# A minibinder for the FAD-dependent sensor of blue light from Gammaproteobacteria

Target sequence: MPLIRLVYASQFASPISEQDAQDIIEISTVNNRKHDITGVLCDSNFYYLQCLEGGRDEVNHLYQKIAMDKRHVRPVILMYQEILHREFDDWYMGRIPAINISGAMVLKYSREREFNPYTMTPESAYQFLFELSRLNAVL

Starting binder: NEDAYDPDETPDERFERLDRSIRAHLTRIQDGLVILEVYKEHLKLGIDLSGMSLAQIEATQRRARELIAQTQERIARRAAAHAAQ

Co-folded model of the target and the binder:
Amino acid sequence: MPLIRLVYASQFASPISEQDAQDIIEISTVNNRKHDITGVLCDSNFYYLQCLEGGRDEVNHLYQKIAMDKRHVRPVILMYQEILHREFDDWYMGRIPAINISGAMVLKYSREREFNPYTMTPESAYQFLFELSRLNAVL
Amino acid sequence: NEDAYDPDETPDERFERLDRSIRAHLTRIQDGLVILEVYKEHLKLGIDLSGMSLAQIEATQRRARELIAQTQERIARRAAAHAAQ
């Protein structure tokens, strides 16, 4: 079973509460631990950008559940590839709220200072998450 | 939750899983320190890659070095405690 990386974006159907966000992270952590899925996500009131790394069947199954979830609209796969090794091996799921990210960091990977993953190229979205994950560890 | 209890996991399996996680975190801190050095070098050339002042970058680098030392000690302590079982 090859190790794969999937990067996707989506929009929230309606704003979620912080309690809803906490519940989602807890459920994702338990599921991802069970299936050896690692990754990172960046979210705002409007957008969700996530990278998942793991076995092909496990990541594909998780994405199918995410794509069927009524809380998400316009899910878009930005990147799906076989990989040699993980780059987001935070144990189960790192979360980086977009409000904690400087406009300068967003502008490095986008034409605007506002976080909108739909305006990023697949490689820019991936590199954005990579840099954020490394900075988050020291900030 | 990295420390969440799992009744199907042996103590050795739990140790290895958490050790992997801590070491992954150490790697990210080390990578973050490299990124901060790049930001600092660009500021010397008048190029602001981060929105951080030089003082903020240097303070963050000091914190990162402290985190590295603390994380390395945590890895060593956990290994010693596990071996004693």
């Amino acid at each position: 079973m090859p190790l794969i990386r999937l990067v996707y974006a989506s929009q929230f159907a309606s704003p979620i509460s912080e309690q809803d966000a906490q519940d989602i992270i807890e459920i994702s952590t338990v599921n991802n631990r069970k299936h050896d899925i690692t990754g990172v996500l960046c979210d705002s009131n409007f957008y969700y950008l996530q990278c998942l790394e793991g076995g092909r069947d496990e990541v594909n199954h998780l994405y199918q559940k995410i794509a069927m979830d009524k809380r998400h609209v316009r899910p878009v796969i930005l990147m799906y590839q076989e990989i040699l090794h993980r780059e987001f091996d935070d144990w189960y799921m790192g979360r980086i709220p977009a409000i904690n990210i400087s406009g300068a960091m967003v502008l490095k990977y986008s034409r605007e200072r506002e976080f909108n993953p739909y305006t990023m190229t697949p490689e820019s979205a991936y590199q954005f998450l990579f840099e954020l994950s490394r900075l988050n560890a020291v900030l | 939750n990295e420390d969440a209890y799992d009744p199907d996991e042996t103590p050795d399996e739990r140790f290895e899983r958490l050790d992997r996680s801590i070491r992954a975190h150490l790697t990210r801190i080390q990578d973050g320190l490299v990124i901060l050095e790049v930001y600092k070098e660009h500021l010397k050339l008048g190029i602001d890659l981060s929105g951080m002042s030089l003082a903020q970058i240097e303070a963050t680098q000091r914190r990162a070095r402290e985190l590295i030392a603390q994380t390395q000690e945590r890895i060593a302590r956990r290994a010693a405690a596990h071996a004693a079982q």

All structures and outcomes here were computed, with each verdict resting on a modelled interface rather than an experiment.

## Helix 1 and the N-terminal loop

Step 1, E9→Y + L18→W + H25→W + Y39→R, was disfavored by the calculation. Binder Y39, in helix 1, had hydrogen-bonded to target E131 and rested against target L135, while the other positions had no lasting contacts. The variant could not be placed reliably. Losing the tyrosine was a plausible cause, but so was the added aromatic bulk.

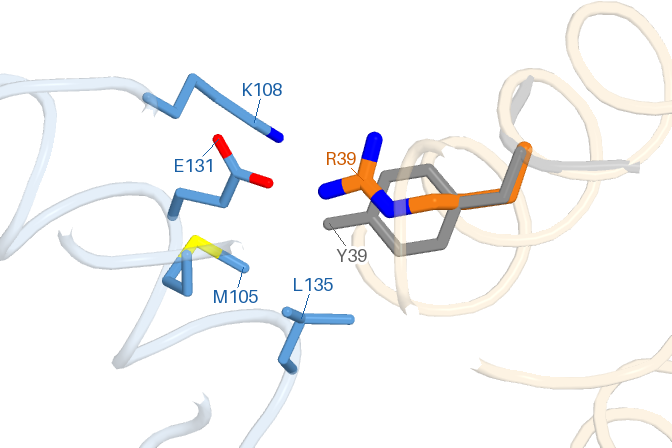
Y39→R overlaid on the earlier pose near target M105, K108, E131 and L135, with the old side chain gray, the new one orange and target residues blue. In every panel, a dashed line is a polar contact in that particular model; the text follows the consensus of the predictions, so the two can differ.

Step 2, E2→Q + E9→A + L36→F + Y39→E, also underperformed in silico and gave no dependable pose. Besides changing the loop, it enlarged binder L36, which had touched target V138, and put an acid where Y39 had met target E131. Repulsion may have contributed. The starting binder remained the working design.

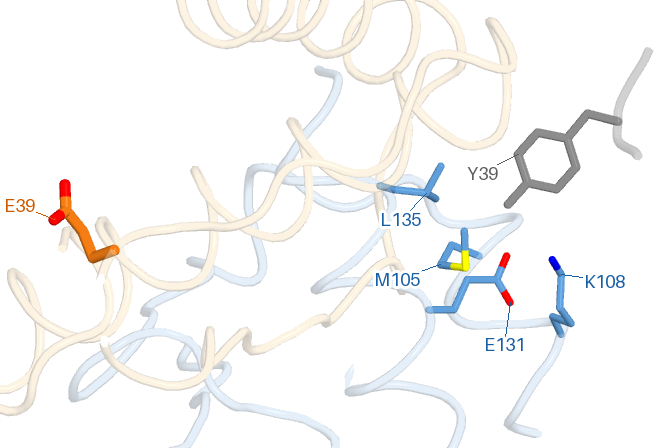
Y39→E overlaid on the earlier pose near target M105, K108, E131 and L135.

In step 3, R17→L + A24→G in helix 1 was predicted to be neutral and was not kept. Leucine removed a positive charge near target R33 but found no partner, and glycine only grazed target D89 and D90. Binder H25 gained a backbone hydrogen bond to target D90 while binder R28 lost its salt bridge to target D89, perhaps an even trade.

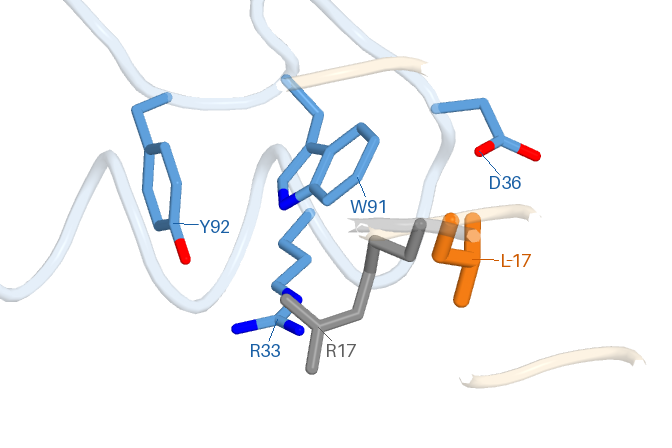
R17→L with target R33, D36, W91 and Y92.

Step 4, H25→Y, was predicted to bind worse. The histidine, in helix 1, had made no persistent contact, and the variant had no trustworthy pose, so the contacts offered no explanation.

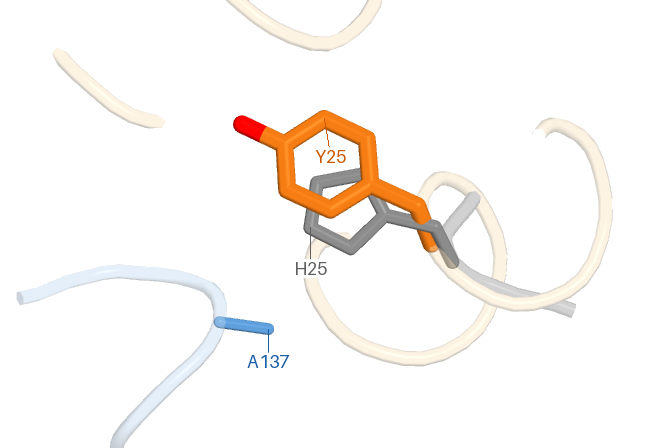
H25→Y overlaid on the earlier pose near target A137.

Step 5, V38→D, was strongly favored by the calculation and became the working design. The valine, in helix 1, had no regular partner, whereas aspartate formed a salt bridge with target K108. Binder L49 also gained a backbone hydrogen bond to target S102. These additions apparently outweighed placing an acid near target E131.

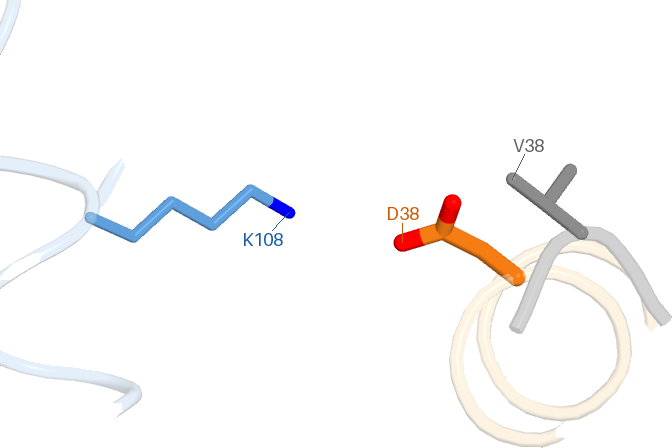
V38→D with target K108.

## Helix 2 and the target's C-terminal end

Step 6, N1→F + R63→S, was predicted to be deleterious and was dropped. Binder N1 had made a backbone hydrogen bond to target R33, and R63 in helix 2 had brushed target V138 and L139. Neither new residue held a contact, so either loss could have mattered.

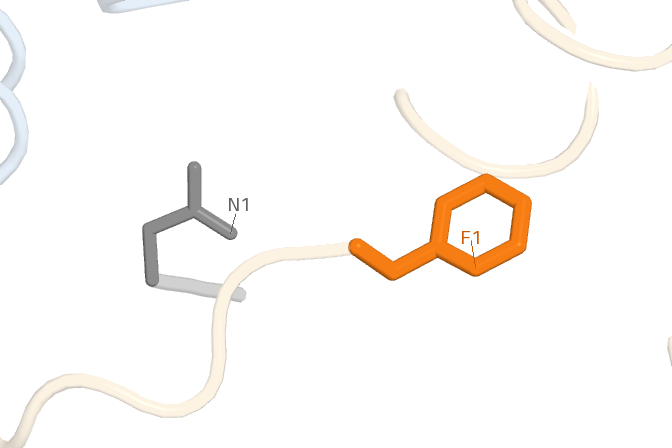
N1→F with the old binder overlaid on the new pose and no target residue near enough to draw.

In step 7, T60→D underperformed in silico and was discarded. The helix 2 threonine had packed against target V138, but aspartate only skimmed target L139. Despite new contacts elsewhere, binder L36 lost target V138 and binder D38 lost its salt bridge. A carboxylate probably suited this hydrophobic patch poorly.

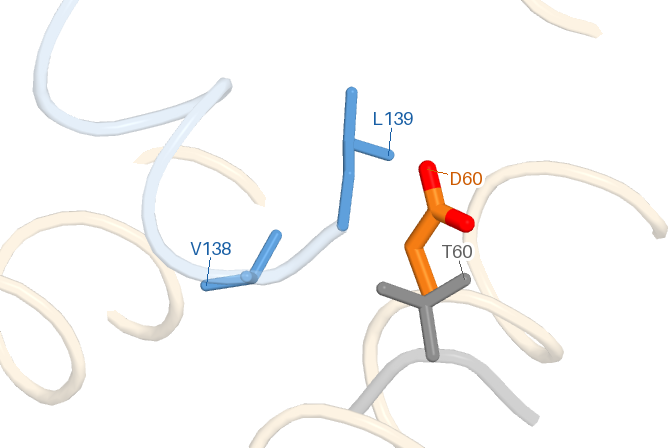
T60→D with target V138 and L139.

Step 8, A4→V + I35→R + L36→G + A64→R, was predicted to bind far worse, and no reliable pose emerged. Binder I35 had lain against target E131 and R134, and binder L36 and A64 against target V138. Swapping these nonpolar side chains for long charged ones or glycine probably disrupted the packing, though no replacement was isolated.

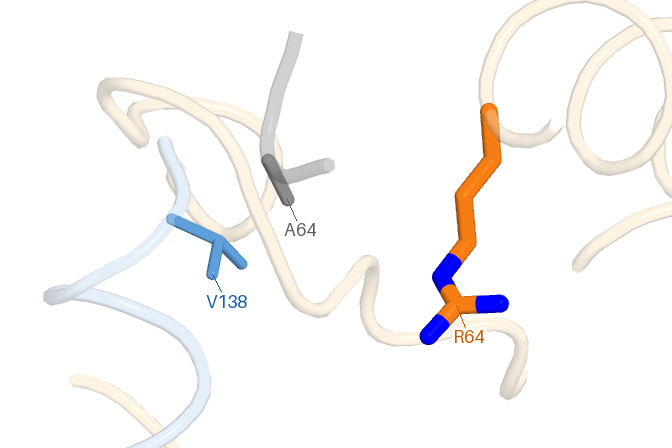
A64→R overlaid on the earlier pose near target V138.

## The face of helix 1

Step 9, H25→Y + G32→A, outperformed the working design in silico and replaced it. Tyrosine reached target D90 and A137, where histidine had no steady contact. Alanine, which also favors helices, turned glycine's glancing approach to target R134 and V138 into packing. Binder R20 gained a salt bridge to target D89, while binder R28 lost that pairing and binder D38 lost target K108. H25→Y had been disfavored alone in step 4, so its value may have depended on A32, D38 or both.

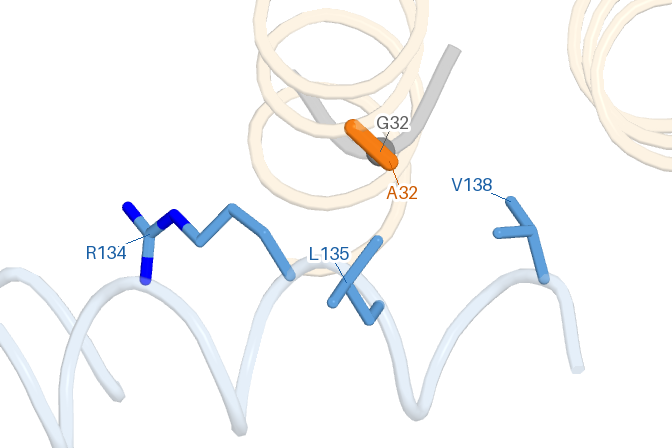
G32→A with target R134, L135 and V138.

The calculation strongly disfavored step 10, N1→Y + A4→Y + A24→K + T60→I. Binder Y1 reached target D90 and binder K24 paired with target D89, while I60 kept threonine's contacts. However, position 4 lost its backbone hydrogen bond to target R33, and binder R20 and Y25 lost their contacts with target D89 and D90, respectively. The newcomers may have displaced more useful partners.

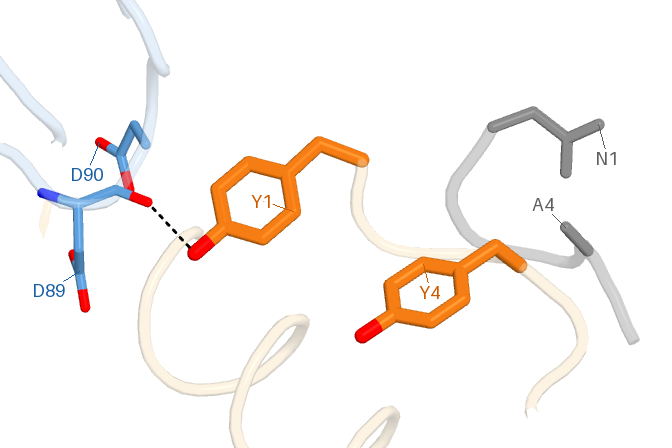
N1→Y and A4→Y with target D89 and D90, the old binder overlaid on the new pose.

Step 11, S21→V + Y39→I, was predicted to be severely deleterious and left the pose uncertain. Binder S21 had rested on target D90, and binder Y39 on target E131 and L135. Isoleucine kept hydrophobicity but lacked the ring and the hydroxyl that could bond to E131. Valine likewise removed a polar group beside an acid, so either could have been responsible.

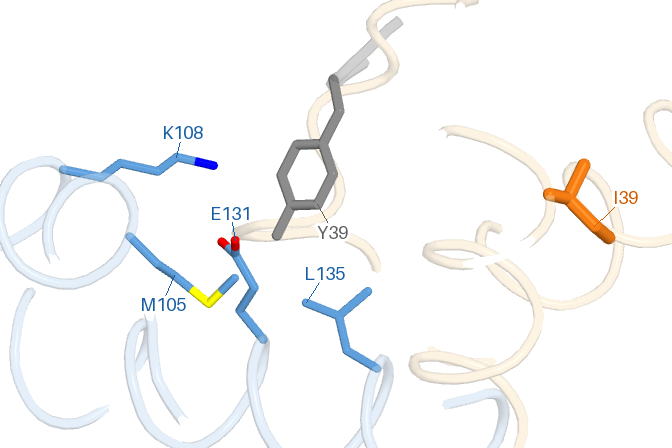
Y39→I overlaid on the earlier pose near target M105, K108, E131 and L135.

Step 12, A24→G + I29→L + K44→E + L45→Q, all in helix 1, was predicted to bind better and became the working design. Glycine gave up alanine's packing on target D89 and D90, leucine added target A137 to isoleucine's contact with V138, and positions 44 and 45 stayed without partners. Binder R20 gained a salt bridge to target D36, Y25 bonded to the backbone of target A137, and Y39 reached target M105. Some other contacts lapsed, but the helix may have seated more closely overall.

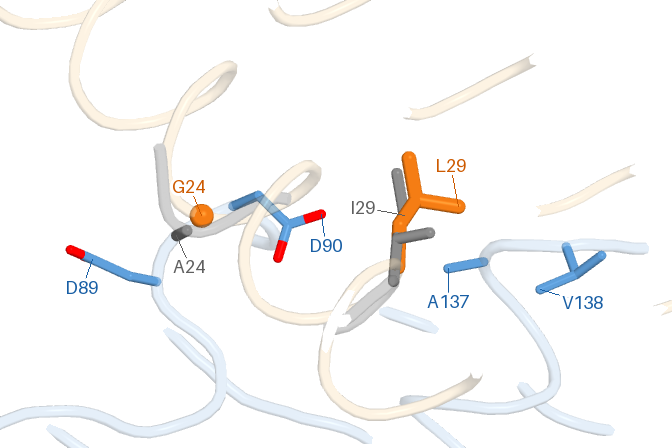
I29→L and A24→G with target D89, D90, A137 and V138.

Step 13, G24→N, was disfavored and set aside. Where glycine had only grazed target D90, asparagine packed against target D89 and hydrogen-bonded to it. Binder R28 regained its salt bridge there but came near the like charge of target R134, and binder R20 lost its bridge to target D36 and its packing on D89. As with lysine earlier, a larger residue seemed to crowd R20.

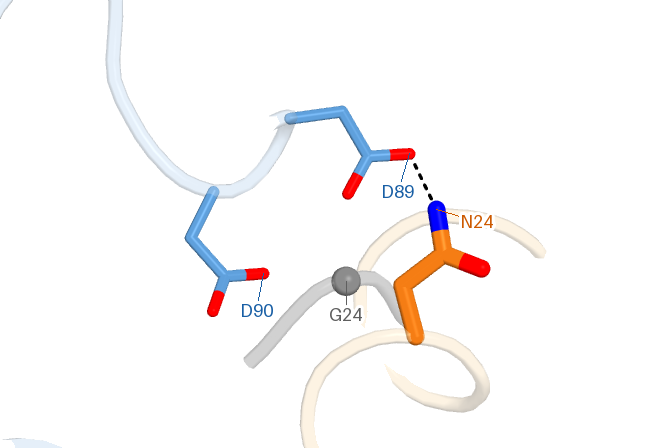
G24→N with target D89 and D90.

## The connecting loop and the flanking contacts

Step 14, S50→A in the loop between the helices, was predicted to be neutral and was not adopted. A backbone hydrogen bond to target S102 gave way to light contact with target S102, A104 and M105. Binder A4 regained its bond to target R33, possibly compensating.

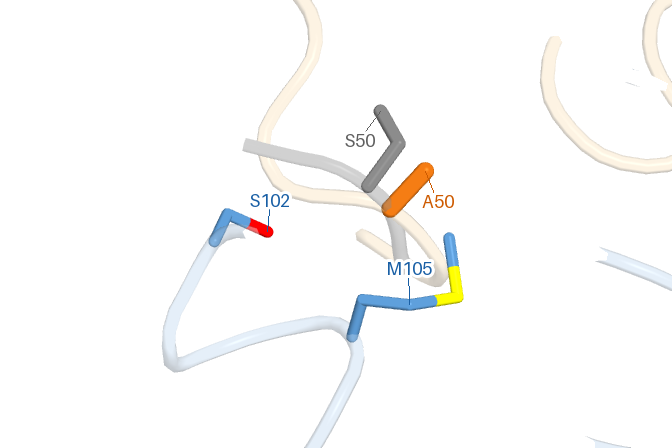
S50→A with target S102 and M105.

In step 15, L43→A made no clear difference in silico and was not kept. Neither side chain at this helix 1 position engaged the target. Binder L29 and L67 lost target V138 and binder Y39 lost target M105, suggesting some slack in the packing.

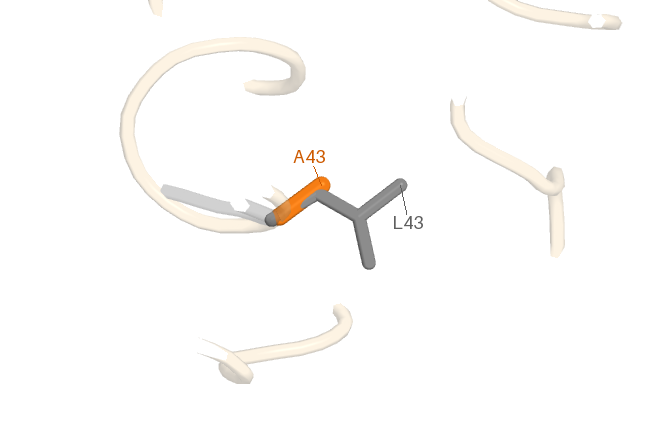
L43→A, with no target residue near enough to draw.

The calculation was also indifferent to step 16, R28→M, so arginine stayed. It had formed a salt bridge with target D90 and bonded to the backbone of target S133. Methionine lost both but kept the packing on target W91, S133 and R134, and added F88. A long side chain seemed to matter more than charge at this helix 1 position.

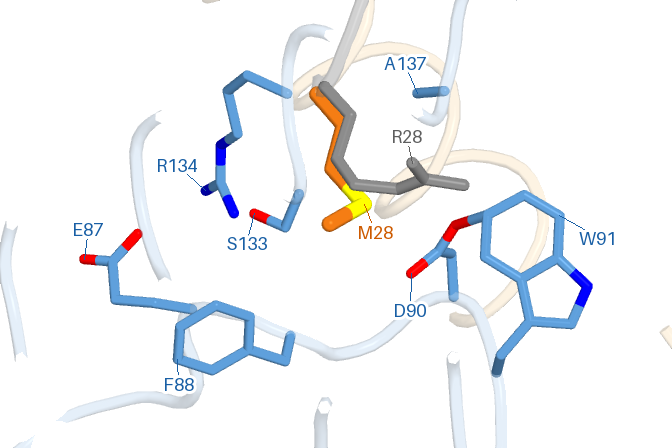
R28→M with target E87, F88, D90, W91, S133, R134 and A137.

Step 17, D6→F + R17→V + R63→K + L67→G, was predicted to bind worse and was dropped. Binder F6 gained packing on target V30, R33 and K34, valine removed a like charge near target R33, and lysine added a bond to the backbone of target V138. Glycine, however, lost leucine's contact with V138, as did binder L29. That thinner packing, or a less stable helix 2, may have outweighed the gains.

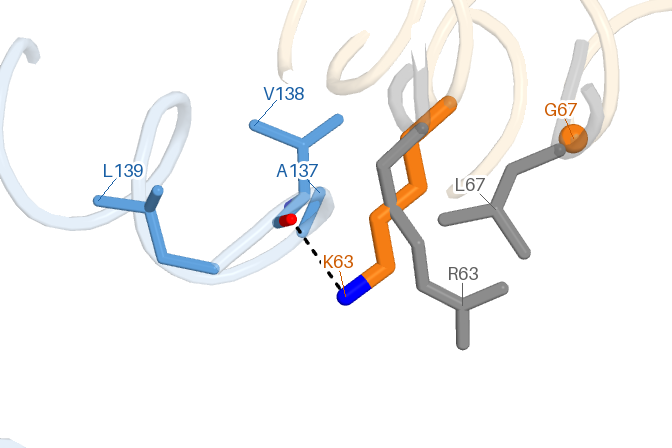
R63→K and L67→G with target A137, V138 and L139.

Step 18, A4→R + Y39→V + L49→I + R63→L, underperformed badly in silico and yielded no credible pose. Binder A4 and L49 had touched the target only lightly, and binder R63 had packed on target V138. Valine was probably too short to span target M105, E131 and L135 as Y39 had, though the other replacements could have contributed.

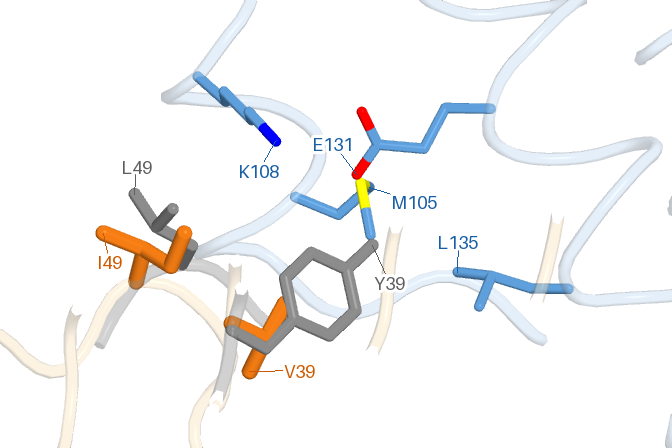
Y39→V and L49→I overlaid on the earlier pose near target M105, K108, E131 and L135.

Step 19, E9→D, was predicted to be neutral and was not retained. Aspartate formed a salt bridge with target R33 that glutamate had not, but a pairing on a probably mobile loop may have been worth little.

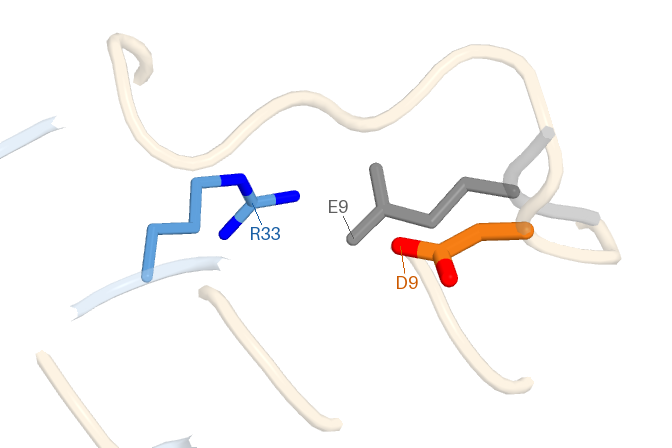
E9→D with target R33.

## The complete interface

The best design came from step 12 and was predicted to bind far better than the start, with a confidently modelled interface. It carried A24→G + H25→Y + I29→L + G32→A + V38→D + K44→E + L45→Q.

Final binder: NEDAYDPDETPDERFERLDRSIRGYLTRLQDALVILEDYKEHLEQGIDLSGMSLAQIEATQRRARELIAQTQERIARRAAAHAAQ

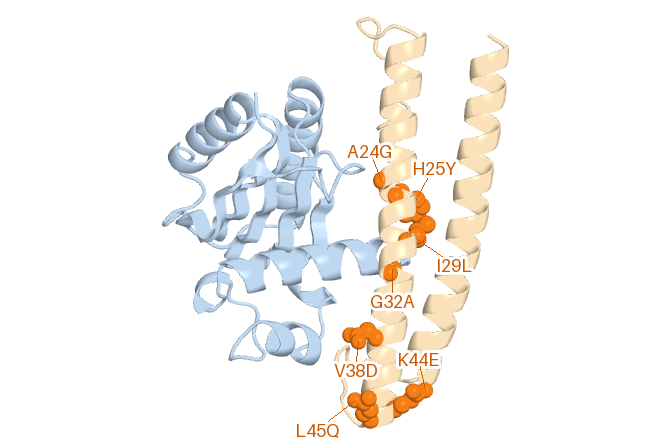
The final complex, with the target pale blue, the binder pale orange and side chains changed from the start as orange spheres.

The predictions favored a binder whose helix 1 lay along target E131 to V138, with helix 2 helping to cover V138. That surface suited nonpolar packing from binder L29, A32, I35, L36, A64 and L67, together with T60 and R63. Binder Y39 supplied both a ring and a hydrogen bond to target E131. Every variant lacking it lost a reliable pose, although each carried other replacements.

Around this core, the modelled interface paired binder D31 with target R134 and binder R20 with target D36 and D89. Aspartate at 38 gave a large predicted gain on its own, even though its bridge to target K108 did not persist. The calculation favored a small residue at 24 and tyrosine at 25 in the company of A32 and D38, and it accepted either arginine or methionine at 28.

The predictions argued against an acid at 60, larger side chains at 24, and combinations that stripped packing from target V138. A new salt bridge or hydrogen bond did not ensure a predicted gain, especially when it displaced existing contacts.